The only cysteine in this target, an FeS cluster biogenesis domain-containing protein from Weissella, sits in a loop among small residues, two places from a leucine. A 63-residue helical minibinder was edited against this protein step by step, each variant being made from the best design so far and compared with it. All structures and outcomes here were computed, with each verdict drawn from a modelled interface and none from an experiment.

Target sequence: MEIIFSDKAKARIERDLMPGKVLVLDFDDGVGPFSDAATCTLDVSFNLLVVDPDELTKDFDTTITSNLGDVYIKEYAKNQMDEHMRMDLDKYLRFQLTSDSGMLDPNITLLVH

Starting binder: GPISNEELLRQLAEMLRRYPSYESVRSIAEEYLALVAARGDQDLRREFFRIFNPFLAEARARQ

The predicted pose of the binder on its target:
């Protein structure tokens, strides 16, 4: 399972991905330290995060590969992902997660901790 | 009195297996998510999504 960040997405993330920081792709279901989801909704989406490794809880137990290094996820979030994914950045600085099956999430926010 | 967290999750899984249409899966999960949220238990919420996510993925694939 992998994510390929586009040149624009990579450039934007690299501005904040300082040595020692890690990437997280958080399926924001209300679980974990990075959640902002409403407690009573099933309409959840992904957030992309740059964090210190010591902020990772046991919920972030799995990595996937990328052209920016390992990306931490909650293992069960794989059910919302595909084997080969792309992360793009549009002119409005919104990230999009896509795969061969189509659009997985049209509006992902980058959060820097 | 109120059912245990374990029984709540067992009932959720049973209902999702019994009524696998996309509409049913979402409707059942919304009802049970409200019960889970009312308990304020983050471990329970984690287990709710661990159970629910495969059923949603399967139901989407059949849609």
């Amino acid at each position: 399972m992998e994510i390929i960040f586009s040149d624009k997405a990579k450039a934007r993330i690299e501005r904040d991905l300082m040595p020692g920081k890690v990437l997280v792709l958080d399926f924001d279901d209300g679980v974990g330290p990075f959640s902002d989801a409403a407690t009573c909704t099933l309409d959840v989406s992904f957030n992309l995060l740059v964090v210190d490794p010591d902020e990772l809880t046991k919920d972030f137990d799995t990595t996937i590969t990328s052209n920016l290094g390992d990306v931490y996820i909650k293992e069960y979030a794989k059910n919302q992902m595909d084997e080969h994914m792309r992360m793009d950045l549009d002119k409005y600085l919104r990230f999009q997660l896509t795969s061969d099956s189509g659009m997985l999430d049209p509006n992902i926010t980058l959060l820097v901790h | 009195g109120p059912i245990s967290n374990e029984e709540l999750l067992r009932q959720l899984a049973e209902m999702l297996r019994r009524y696998p249409s996309y509409e049913s899966v979402r409707s059942i999960a919304e009802e049970y998510l409200a019960l889970v949220a009312a308990r304020g238990d983050q471990d329970l919420r984690r287990e709710f999504f661990r159970i629910f996510n495969p059923f949603l993925a399967e139901a989407r694939a059949r849609q």

The starting design could not be placed reliably on the target, so its residues had no known contacts. Substitutions always refer to the binder.

The first step was E30F, which exchanged an acid in helix 2 for an aromatic ring. The predicted effect was negative. The binding mode remained uncertain, leaving no contacts to explain why.

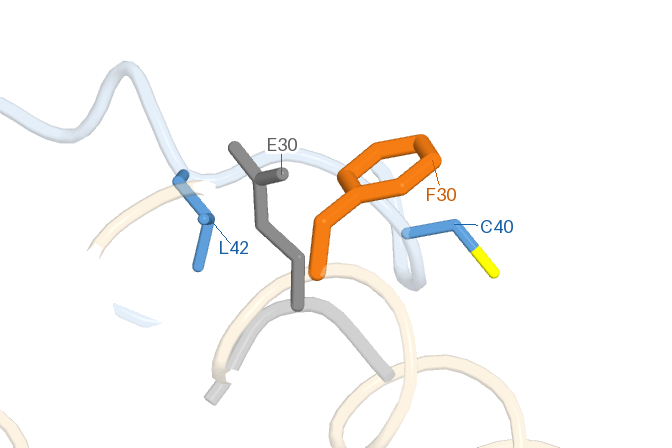
E30F near the target's Cys40 and Leu42, with the old side chain gray, the new one orange and target residues blue. In every panel, a dashed line is a polar contact in that particular model; the text counts only contacts that most of the models share.

A37L enlarged a small side chain further along helix 2. It was predicted to diminish binding, and the added hydrophobic bulk produced no dependable fit.

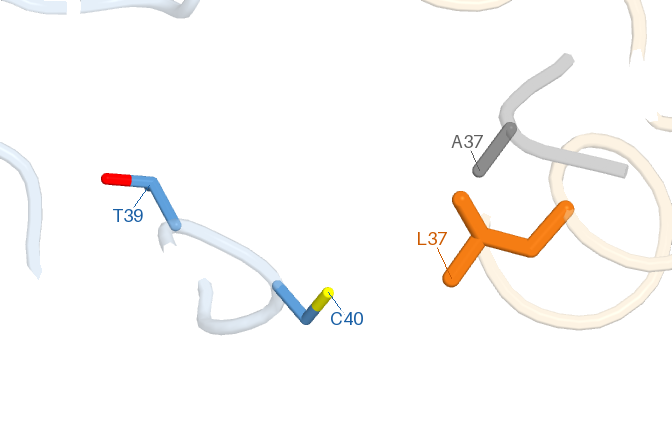
A37L beside the target's Thr39 and Cys40.

R45Q and F49I removed a positive charge and an aromatic ring from helix 3. Together they had a negative predicted effect, with the binder's position still unresolved.

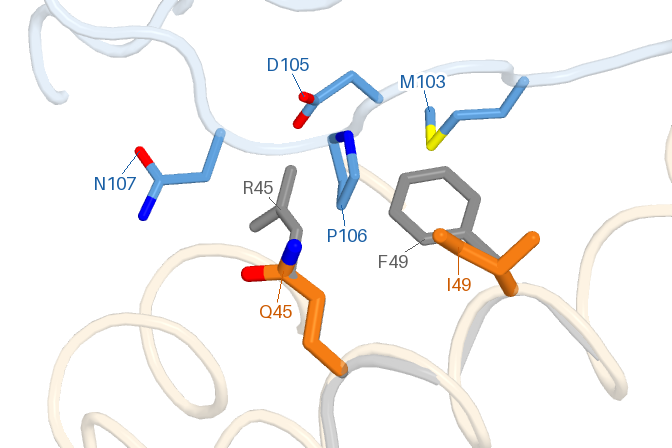
R45Q and F49I with the target's Met103, Asp105, Pro106 and Asn107, the old binder laid onto the new pose.

The next step combined A29G in helix 2 with Q42E and P54E, which added acids to helix 3. Predicted binding fell. Without a credible complex, the loss could not be traced to any one substitution.

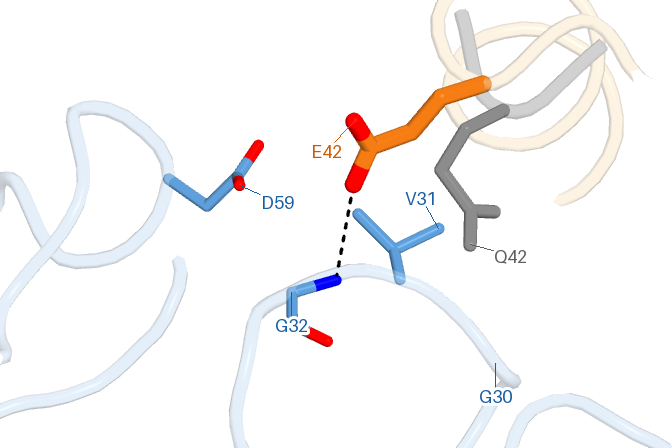
Q42E near the target's Gly30, Val31, Gly32 and Asp59.

L33M, R50K and A57S were conservative exchanges across helices 2 and 3. They were predicted to diminish binding, and no trustworthy interface emerged.

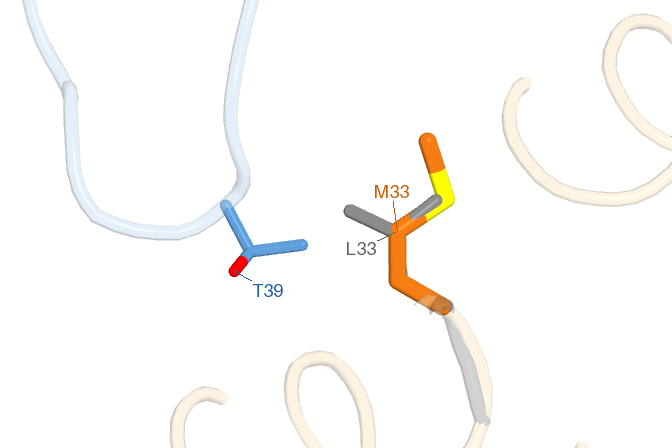
L33M near the target's Thr39, the old binder laid onto the new pose.

Q42E, R45L and P54R redistributed charge along helix 3. Here the predicted effect was negative, and the placement stayed too doubtful to suggest a cause.

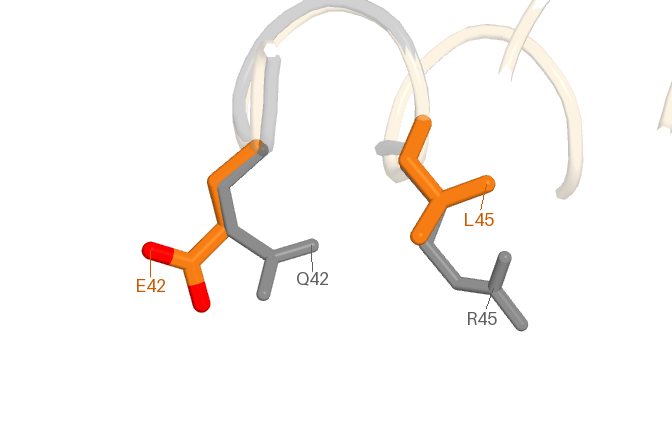
R45L and Q42E, the old binder laid onto the new pose, with no target residue close enough to draw.

L33P put a proline into helix 2 and was predicted to weaken binding. Proline lacks the backbone NH that a helix uses for hydrogen bonding, a possible cause that the uncertain model could not confirm.

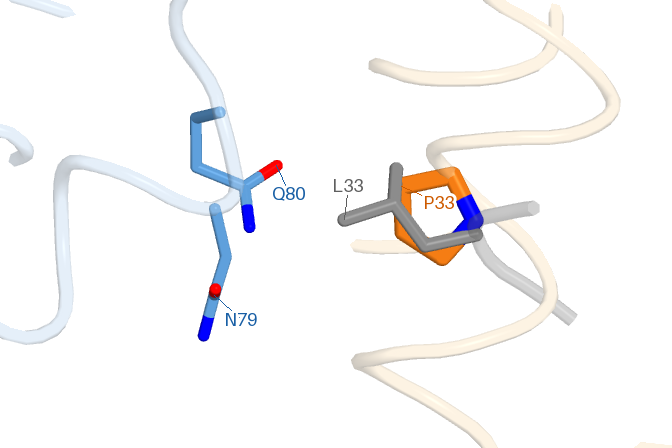
L33P with the target's Asn79 and Gln80, the old binder laid onto the new pose.

P54E and A57R placed opposite charges about a turn apart in helix 3. The predicted effect was neutral, and the binder still had no settled position.

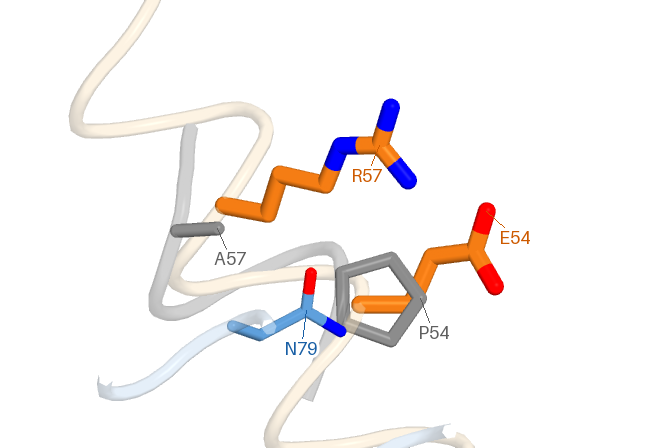
A57R and P54E near the target's Asn79, the old binder laid onto the new pose.

A29L, N53P and A57T enlarged two alanines and added a proline to helix 3. Predicted binding hardly moved, again without a defined interface, so the starting sequence remained the best design so far.

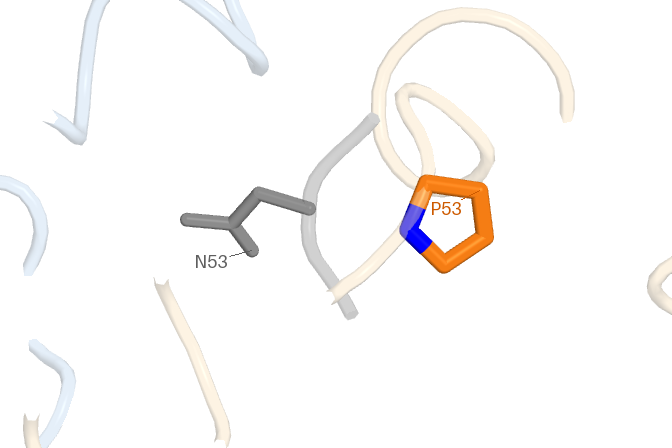
N53P, the old binder laid onto the new pose, with no target residue near enough to draw.

E23A and A29G trimmed helix 2, while F49W enlarged an aromatic residue in helix 3. The predicted effect was strongly positive, and all three were kept. The binder now took up a well-defined position. Its Trp49 lay against the target's Phe27, Asp29, Leu42, Val44 and Tyr76 and hydrogen-bonded to the backbone of Asp29. The binder's Ala23 made no consistent contact, and its Gly29 only grazed the target's Leu42.

Tryptophan offers a broad hydrophobic face plus a ring NH, which phenylalanine lacks, so it suits a greasy patch bordered by exposed backbone. That made F49W the likeliest contributor, although it was never tested alone.

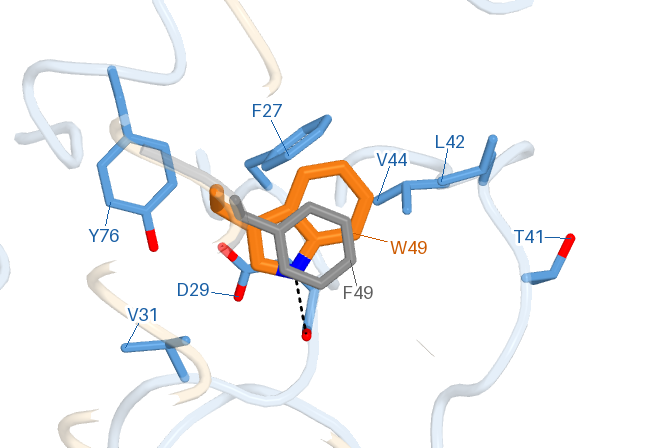
F49W among the target's Phe27, Asp29, Val31, Thr41, Leu42, Val44 and Tyr76.

N53Q and P54N came next, in helix 3. The binder's Asn53 had rested on the target's Phe27 and Asn79, with hydrogen bonds to Gln80 and the Tyr76 backbone, while its Pro54 leaned on Asn79. The pair was predicted to diminish binding.

Gln53 still reached the target's Asn79 and Gln80 but lost Phe27 and the bond to Tyr76, and Asn54 hydrogen-bonded to Asn79. Elsewhere, the binder's Trp49 left the target's Val44, and its Arg60 lost a bond to Gln80. The longer amide at position 53 may have fitted poorly, though either substitution could have been responsible.

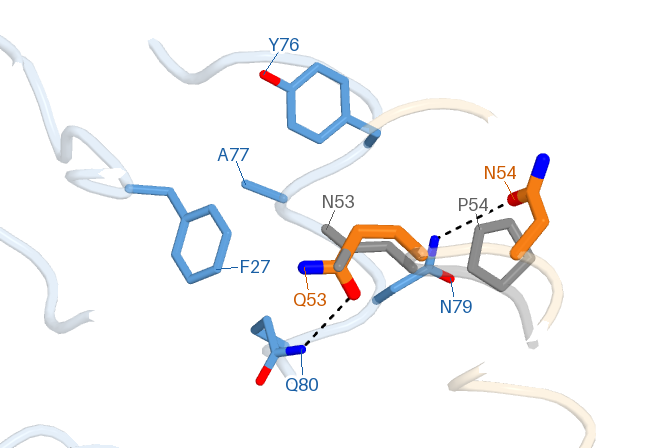
N53Q and P54N with the target's Phe27, Tyr76, Ala77, Asn79 and Gln80.

Q42E was then tried alone. The binder's Gln42, in helix 3, had been hydrogen-bonded to the backbone of the target's Gly30 and Gly32. The predicted effect was positive, and the substitution was carried forward.

Glu42 kept the bond to Gly32 and settled against Val31, despite approaching the like charge of the target's Asp59. A carboxylate accepts hydrogen bonds from backbone NH groups well, which may have helped, but the contacts do not fully explain the gain. The same substitution had appeared in two unfavorable combinations, both with different companions and no defined interface.

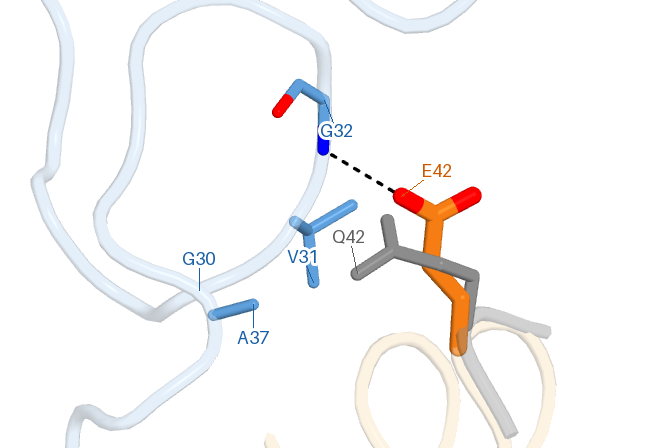
Q42E beside the target's Gly30, Val31, Gly32 and Ala37.

N53H replaced the binder's asparagine that touched the target's Phe27, Asn79 and Gln80 and hydrogen-bonded to Gln80 and the Tyr76 backbone. Binding was predicted to diminish.

His53 touched all of these residues and still bonded to Gln80, but the bond to Tyr76 was gone. The binder's Glu42, Phe48 and Trp49 also lost their packing on the target's Val31, Leu42 and Phe27, respectively. As with glutamine, a larger side chain here seemed to unsettle the tryptophan nearby.

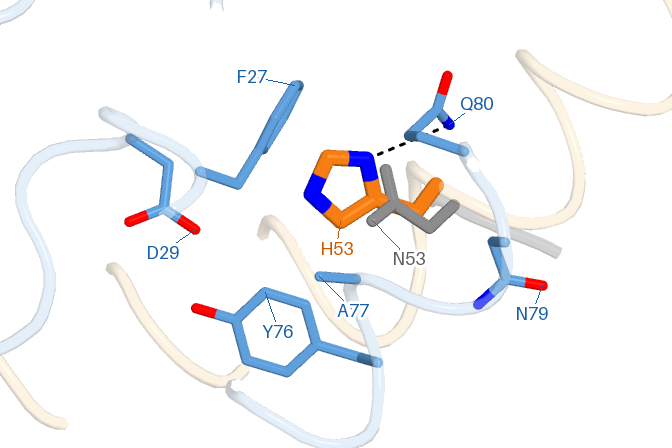
N53H with the target's Phe27, Asp29, Tyr76, Ala77, Asn79 and Gln80.

P54E and L56I altered helix 3, where Pro54 lay against the target's Asn79 and Leu56 just brushed Gln80. This step was predicted to boost binding, and both substitutions were retained.

Glu54 and Ile56 made only glancing contact with those same partners, and the binder's Asn53 stopped packing on Asn79, so the contacts offer no explanation. Removing a proline might have relaxed the helix, but earlier combinations that removed it had been neutral or unfavorable, so that alone was no guarantee.

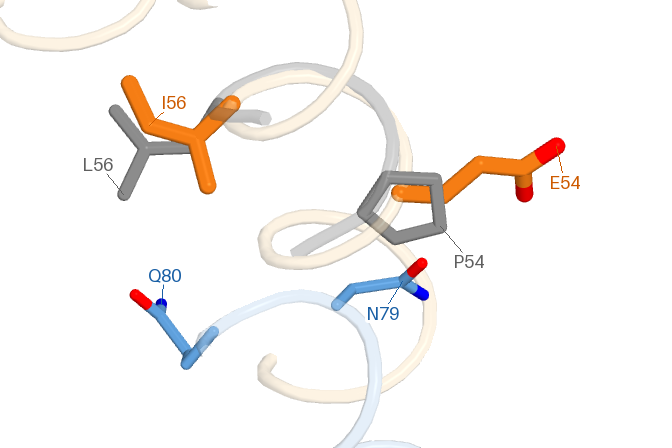
P54E and L56I near the target's Asn79 and Gln80.

E30Y and W49L changed two binder residues that touched the target's Leu42. Trp49 also covered Phe27, Asp29, Val44 and Tyr76 and bonded to the Asp29 backbone. The predicted effect was strongly negative.

The model could no longer place the binder with confidence. Leucine has neither the reach nor the NH of tryptophan, which probably mattered. However, an aromatic residue at position 30 had also been unfavorable in the first step, so E30Y may have shared the blame.

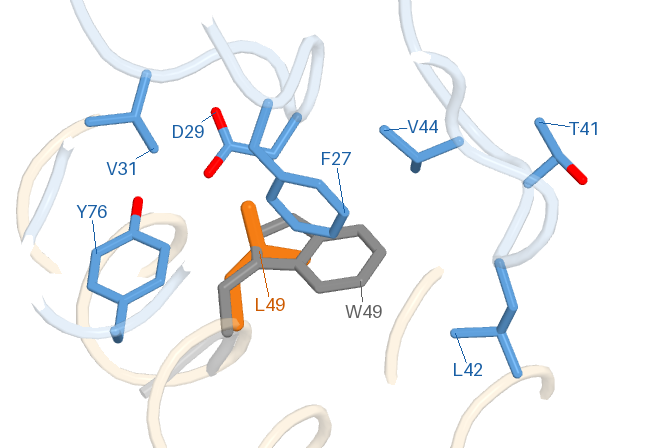
W49L among the target's Phe27, Asp29, Val31, Thr41, Leu42, Val44 and Tyr76, the variant laid onto the earlier design's pose.

F52Y and A57G modified helix 3, where Phe52 sat against the target's Leu42 and Ala57 against Asn79. The pair was predicted to boost binding and was kept.

Tyr52 stayed on Leu42, while Gly57 only skimmed Asn79. The binder's Asn53 gained packing on the target's Tyr76, and its Arg60 traded a bond to Gln80 for bonds to the backbone of Asn79 and Met81. Its Glu42 lost contact with Val31 but also moved clear of Asp59. The helix may have reseated slightly, though neither substitution can be credited separately.

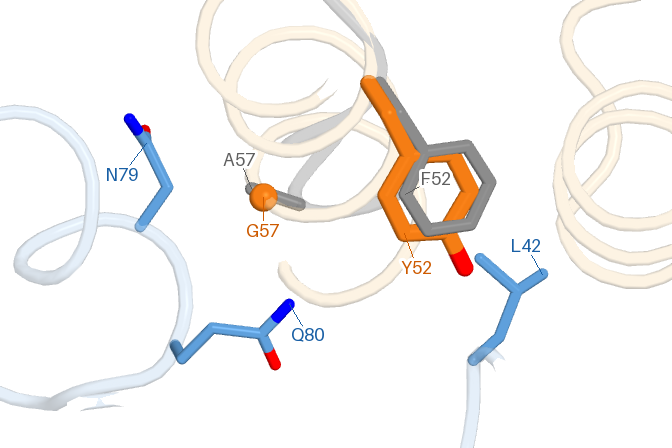
F52Y and A57G with the target's Leu42, Asn79 and Gln80.

That design was the best overall, with a confidently modelled interface and far better predicted binding than the start. It carried E23A, A29G, Q42E, F49W, F52Y, P54E, L56I and A57G.

Final binder: GPISNEELLRQLAEMLRRYPSYASVRSIGEEYLALVAARGDEDLRREFWRIYNEFIGEARARQ

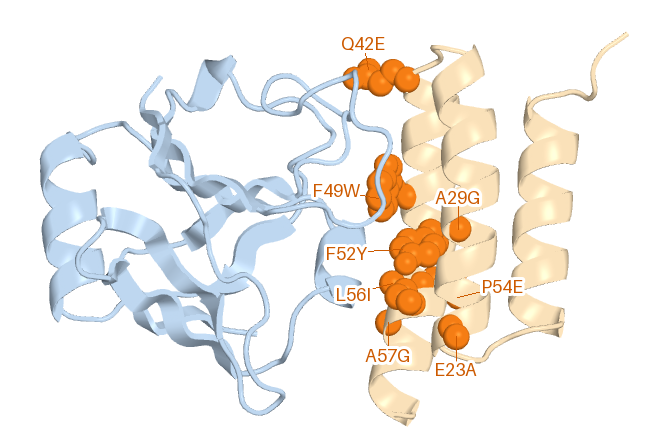
The final complex, with the target pale blue, the binder pale orange and side chains that differ from the start as orange spheres.

For this target, the predictions favor a tryptophan at binder position 49, covering the target's Phe27, Leu42, Val44 and Tyr76 and bonding to the Asp29 backbone. The target's Leu42 is further enclosed by the binder's Glu30, Leu33, Phe48 and Tyr52, with Leu33 also reaching Cys40 and Thr41. A compact asparagine at position 53 suits the target's Tyr76, Asn79 and Gln80, and glutamate at position 42 is preferred to glutamine beside the Gly32 backbone.

Arginines that were present from the start complete the modelled interface. The binder's Arg26, Arg46 and Arg60 form salt bridges with the target's Asp43, Asp59 and Asp82, respectively. Its Arg45 bonds to the loop backbone at Asp29, Ala37 and Thr39, and its Arg50 rests on Tyr76. The predictions argue against enlarging the binder's Asn53 and, less firmly, against a smaller aliphatic residue at position 49, an aromatic one at position 30 or a proline at position 33.